Scientist: The target is an LTXXQ motif family protein from Flavobacteriales, possibly one domain of it: MKKIIITLLFLAISFNSFSQKQKRGKHIKALKIAFITERLDLTTEEAEQFWPVYNAFETQRESLRKESRELRRGLDIETISDKEANDLVNSLISLENKRHSIQTNQIKDLLKVLPAKKIILLKATEDAFNKRMFEEMKKRKEQFRKNKP

The starting antibody Fv, numbered sequentially along each chain, is: VH: DVQLQESGPSLVKPSQTLSLTCSVTGDSISFIIWSWIRKFPGNRLEYMGYVLYRGRTDYNPSLKSRISITRDTSKNQYYLDLNSVTTEDTATYYCANLWDFYWGQGTLVTVSA VL: DIVLTQSPATLSVTPGNSVSLSCRASQSIDAALHWYQQKSHESPRLLIKYATMLESGIPSRFRGRGRGTRFRLSINSVETEDFGMYFCQQQEELLFTFGGGTKLEIK

All binding effects and structures here are computed, not measured.

What does the first trial, heavy I29K+S30N, do?

Colleague: It ranks worse than the start. In CDR-H1, I29 lies against target D87 and N90 and hydrogen-bonds to S91 through its backbone, while S30 grazes S91 and S94. The variant cannot be placed reliably, so contacts don't explain the loss, and neither substitution can be singled out.

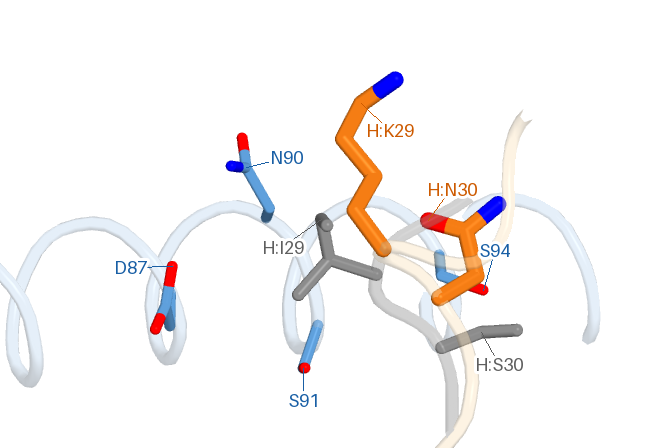
Heavy I29K+S30N near target D87, N90, S91 and S94, with old side chains gray, new ones orange and target residues blue. Dashes in these pictures mark polar contacts in a single prediction; a bond that most other predictions lack is treated as absent in the text.

Scientist: What about heavy G55R+W99Q with light M53L?

Colleague: The set is predicted to be beneficial and becomes the incumbent. Heavy 55 in CDR-H2 has no lasting contact before or after. In CDR-H3, heavy W99 rests against target K66 and E67, whereas glutamine only brushes E67. Light L53 covers target A56 and F57 as methionine does. Elsewhere, light T52 gains a hydrogen bond to the target backbone at P52, and heavy D100 no longer sits near the like charge of target E67. That may help, but no single substitution can take the credit.

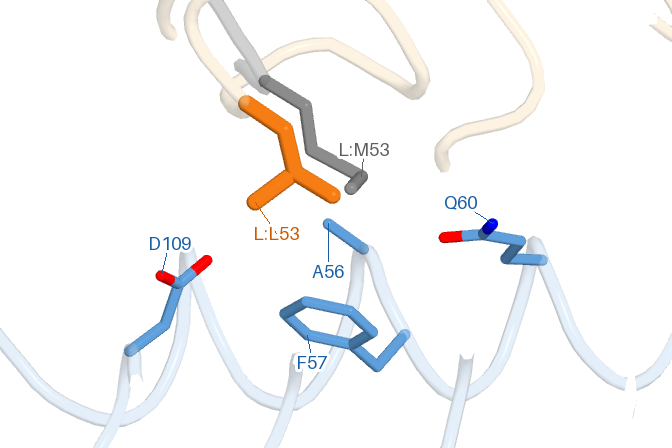
Light M53L with target A56, F57, Q60 and D109.

Scientist: And light Y50E?

Colleague: Predicted binding is much weaker. This CDR-L2 tyrosine spreads over target A56, T59 and Q60, and with glutamate the complex is too uncertain to read. Plausibly, a charged side chain is a poor replacement for a broad ring on this uncharged patch.

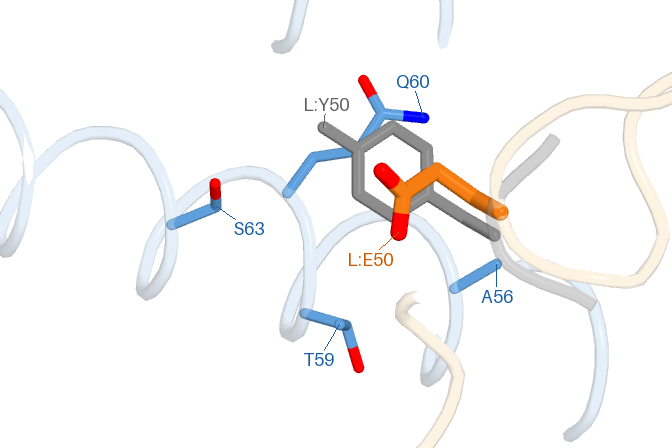
Light Y50E beside target A56, T59, Q60 and S63.

Scientist: How does light T52V fare, in the same loop?

Colleague: It ranks better and is carried forward. Threonine touches target P52 and hydrogen-bonds to its backbone; valine keeps only the packing. The two have nearly the same shape, so the proline ring may prefer a fully nonpolar neighbor. Other contacts also shift: heavy S30 gains a hydrogen bond to target D87, and light A31 loses one to target T59.

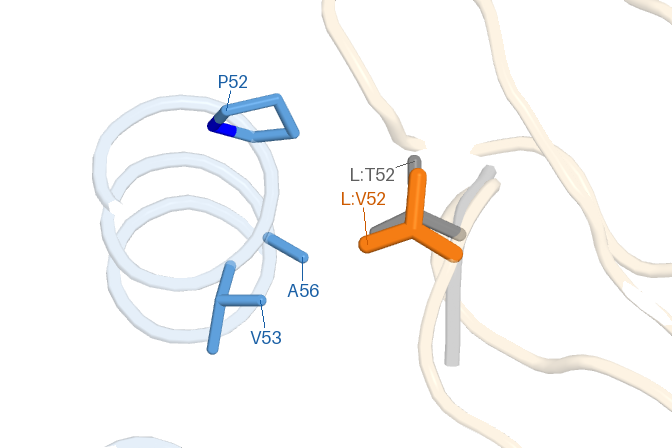
Light T52V with target P52, V53 and A56.

Scientist: What happens with light L94R?

Colleague: It is predicted to be neutral, so the incumbent stays. In CDR-L3, the leucine has no persistent partner at this stage, while arginine forms a salt bridge with target E70. However, light E92 loses its backbone hydrogen bond to target K66. The two may cancel, and exposed salt bridges often add little because water already solvates both charges.

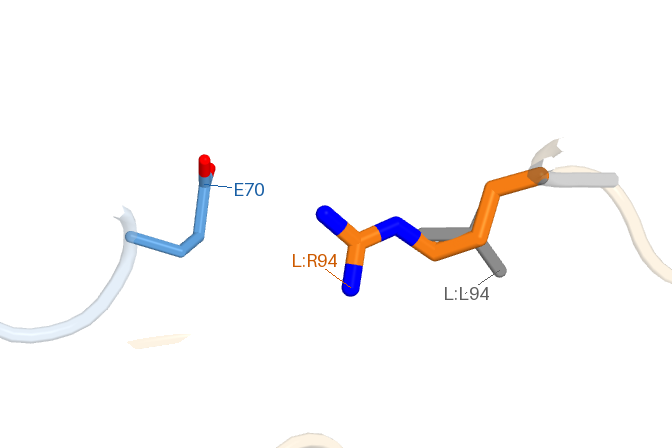
Light L94R and target E70.

Scientist: What does heavy I33F bring?

Colleague: This substitution is computed to be favorable, giving a new incumbent. Isoleucine at this CDR-H1 position makes no consistent contact, but phenylalanine reaches target E67 and E70. Glutamates have nonpolar stems, and the ring probably fills space against them. Nearby, heavy I32 picks up target L95, though heavy S30 lets go of target D87.

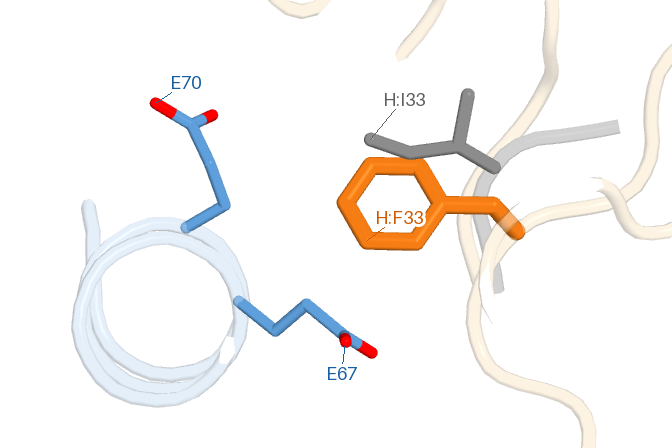
Heavy I33F with target E67 and E70.

Scientist: And heavy L52I, in CDR-H2?

Colleague: It ranks about level with the incumbent and is not kept. Leucine only skims target E70, while isoleucine sits more fully against it. With the same size and nonpolar character, the two seem interchangeable here.

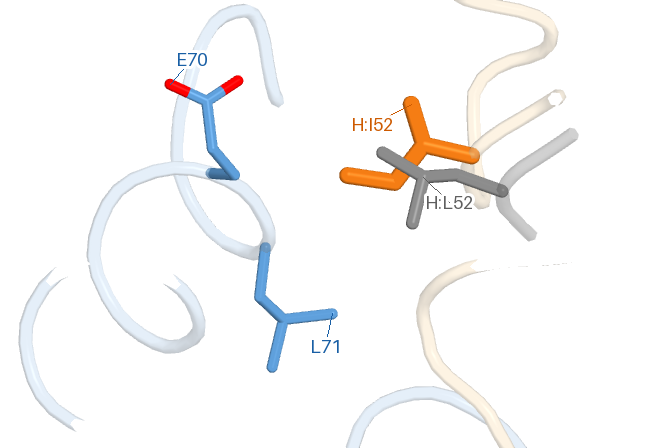
Heavy L52I near target E70 and L71.

Scientist: How about light Y50N+Q91S?

Colleague: That is expected to be a weaker binder. Asparagine keeps target A56 and Q60 and adds a hydrogen bond to Q60, but gives up the tyrosine's contacts with T59 and S63. In CDR-L3, serine loses glutamine's marginal touch on S63, and several heavy-chain contacts fall away too. Shorter side chains probably cover too little of the helix, though their effects can't be separated.

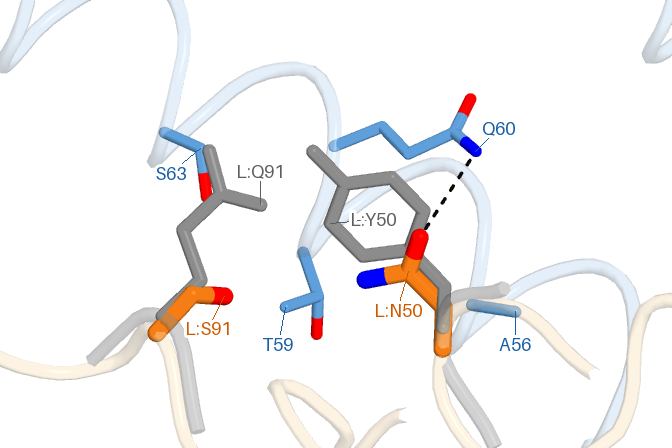
Light Y50N+Q91S facing target A56, T59, Q60 and S63.

Scientist: What comes of heavy I29K+R54Y?

Colleague: Predicted binding is stronger, and both substitutions enter the incumbent. In CDR-H2, R54 hydrogen-bonds to the backbone of target G74, whereas tyrosine nestles against L75, I80 and E84, a partly hydrophobic surface that should suit a ring. Heavy R55 also gains a salt bridge with target E84, and heavy Y53 contacts target D87. K29 makes less contact with target N90 than isoleucine does.

Scientist: Can the two be told apart?

Colleague: Not firmly. I29K also appears in the first trial, which ranks worse, and the new contacts cluster around the tyrosine. That points toward R54Y, but neither is tried alone.

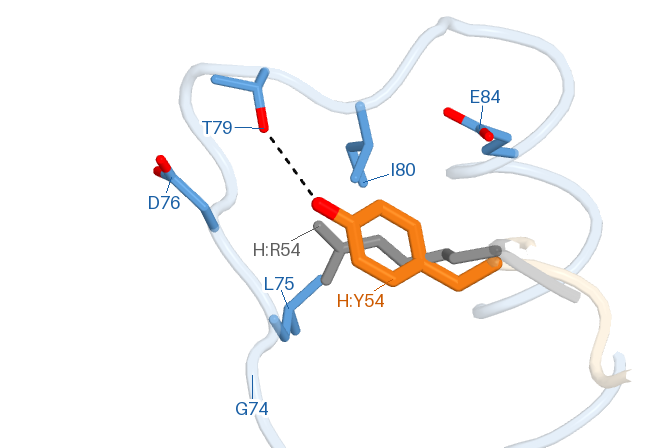
Heavy R54Y among target G74, L75, D76, T79, I80 and E84.

Scientist: And heavy L52V+R56Q with light A31Q?

Colleague: The combination is computed to be strongly unfavorable, and the antibody adopts a different pose. In the incumbent, heavy L52 and R56 lie against target E70, R56 also hydrogen-bonds to the backbone of R73, and light A31 in CDR-L1 holds target T59. Afterward, heavy V52 is just within reach of target S101, heavy Q56 bonds to S94, and light Q31 meets P52 and N55. The original contacts apparently help set the pose, but the responsible substitution is unclear.

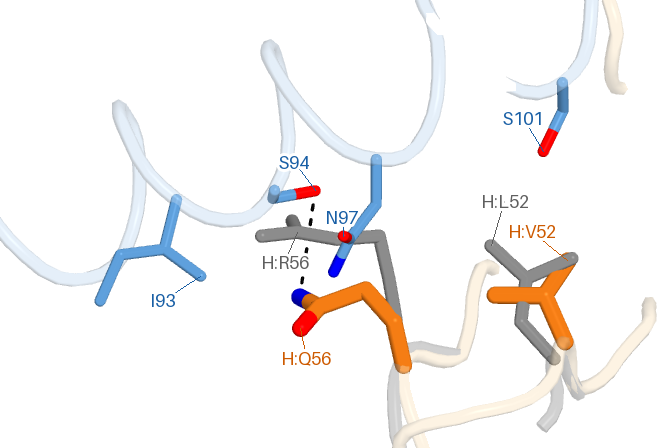
Heavy R56Q+L52V near target I93, S94, N97 and S101, with the old binder laid onto the new pose.

Scientist: What does light Y50F do?

Colleague: Predicted binding is essentially unchanged, and tyrosine stays. Phenylalanine covers the same target A56, T59 and Q60. Given the result with glutamate, this suggests that the ring matters and its hydroxyl is dispensable.

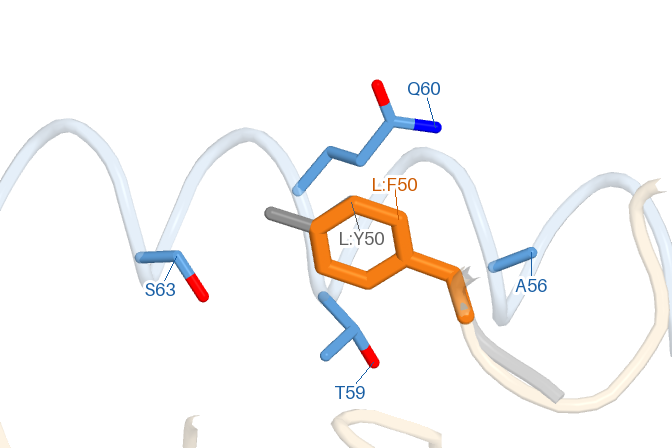
Light Y50F against target A56, T59, Q60 and S63.

Scientist: And light A31T?

Colleague: This is predicted to be neutral, leaving the incumbent in place. Alanine touches target T59 and hydrogen-bonds to it through the backbone. Threonine bonds to T59 and to the backbone of target N55. The added bond may merely replace one made with water.

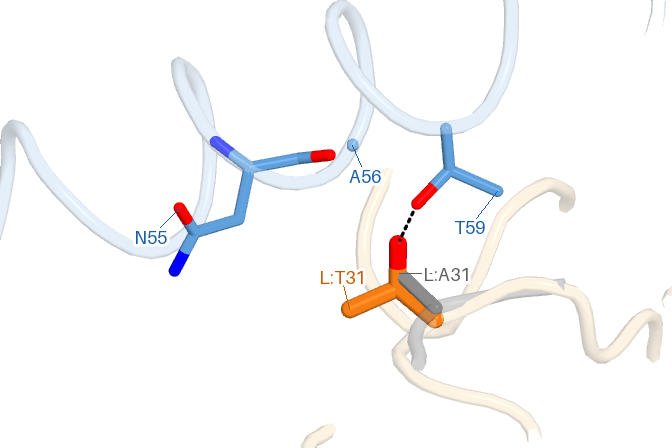
Light A31T with target N55, A56 and T59.

Scientist: How does heavy F33L with light Y50L turn out?

Colleague: It ranks far worse. Heavy L33 loses target E70 and scarcely reaches E67, while light L50 still meets target A56, T59 and Q60. Amid other shifts, heavy Y54 loses target L75 and heavy R55 its salt bridge with E84. Leucine probably fills these spaces less well than a flat ring, consistent with the gain from heavy I33F, but the loss can't be divided between the two.

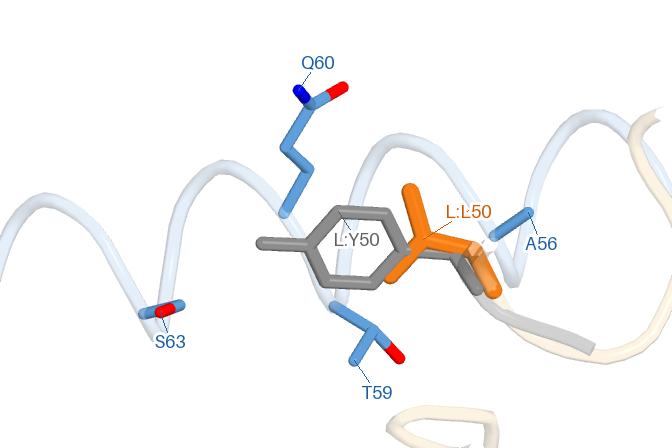
Light Y50L beside target A56, T59, Q60 and S63.

Scientist: What about heavy F31Y?

Colleague: Its ranking is about the same, so it is not adopted. This CDR-H1 phenylalanine only grazes target S91, and tyrosine finds no regular partner. Heavy Y54 slips off target L75, at no evident cost. Position 31 seems too peripheral for a hydroxyl to matter.

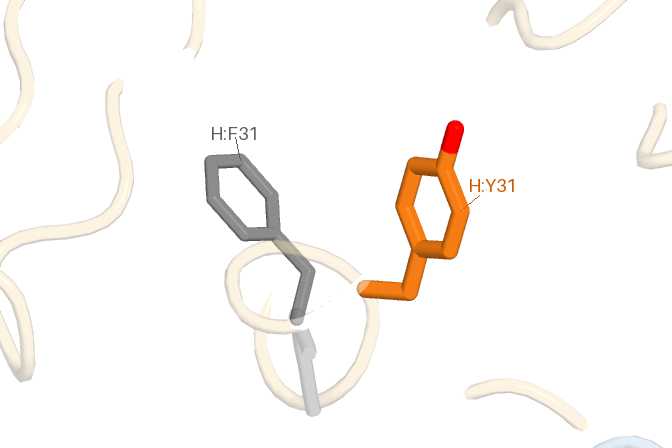
Heavy F31Y, with no target residue close enough to be drawn.

Scientist: And heavy Y50I+Y54W with light Y50F?

Colleague: The set is predicted to be deleterious. Heavy Y50 in CDR-H2 both touches and hydrogen-bonds to target E70, and isoleucine does neither. Heavy W54 keeps target L75, I80 and E84, adds G74 and L88, and bonds to the backbone of L71. Light F50 keeps its patch and adds target S63. Since light Y50F is neutral alone, suspicion falls on the heavy chain: the lost hold on E70, or tryptophan's bulk disturbing its neighbors, as heavy Y53 loses target D87.

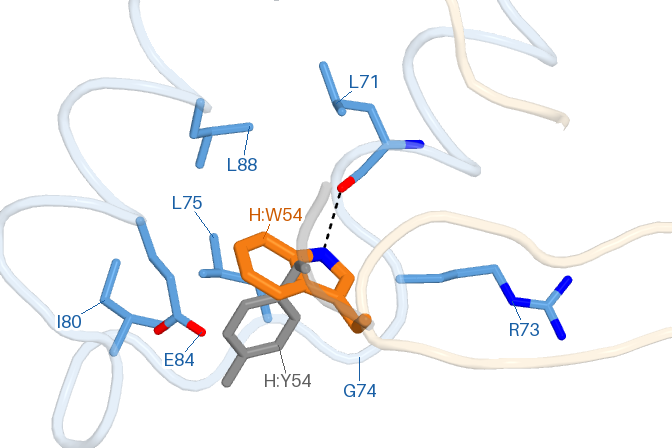
Heavy Y54W with target L71, R73, G74, L75, I80, E84 and L88.

Scientist: Which design is best overall?

Colleague: The incumbent, with heavy I29K+I33F+R54Y+G55R+W99Q and light T52V+M53L. It ranks far better than the start, and its interface is predicted with confidence.

Its sequence is: VH: DVQLQESGPSLVKPSQTLSLTCSVTGDSKSFIFWSWIRKFPGNRLEYMGYVLYYRRTDYNPSLKSRISITRDTSKNQYYLDLNSVTTEDTATYYCANLQDFYWGQGTLVTVSA VL: DIVLTQSPATLSVTPGNSVSLSCRASQSIDAALHWYQQKSHESPRLLIKYAVLLESGIPSRFRGRGRGTRFRLSINSVETEDFGMYFCQQQEELLFTFGGGTKLEIK

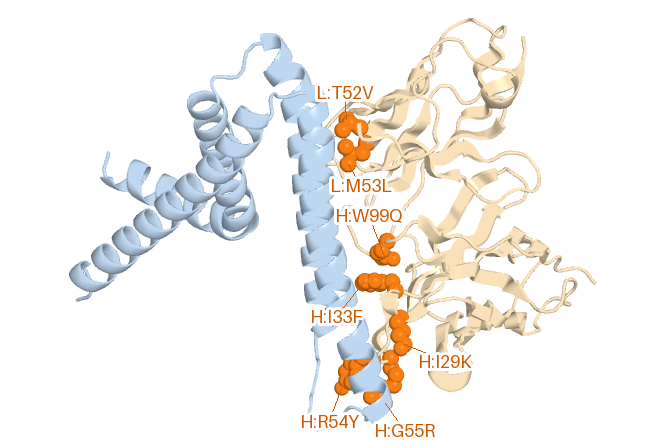
The whole final complex, with the target pale blue, the binder pale orange and side chains that differ from the start as orange spheres.

Scientist: So what does this target want from a binder?

Colleague: The predictions favor aromatic rings at light 50, over target A56, T59 and Q60, and at heavy 33, against E67 and E70. They also favor valine at light 52 beside target P52 and, less certainly, tyrosine at heavy 54 against L75 and I80.

The modelled interface further rests on heavy Y50, L52 and R56 around target E70, heavy Y53 against L71 and L88, and light L53 on A56 and F57. Salt bridges join heavy R55, R71 and D100 to target E84, D87 and K98, and light D30 and E92 to target K29 and K66, though none is tested alone.

The predictions argue against glutamate at light 50, and against combinations that remove its ring or strip away contacts with target E70. Extra polar contacts at light 31 or 94 bring no computed gain, so the better prospect is nonpolar surface that fits the target closely.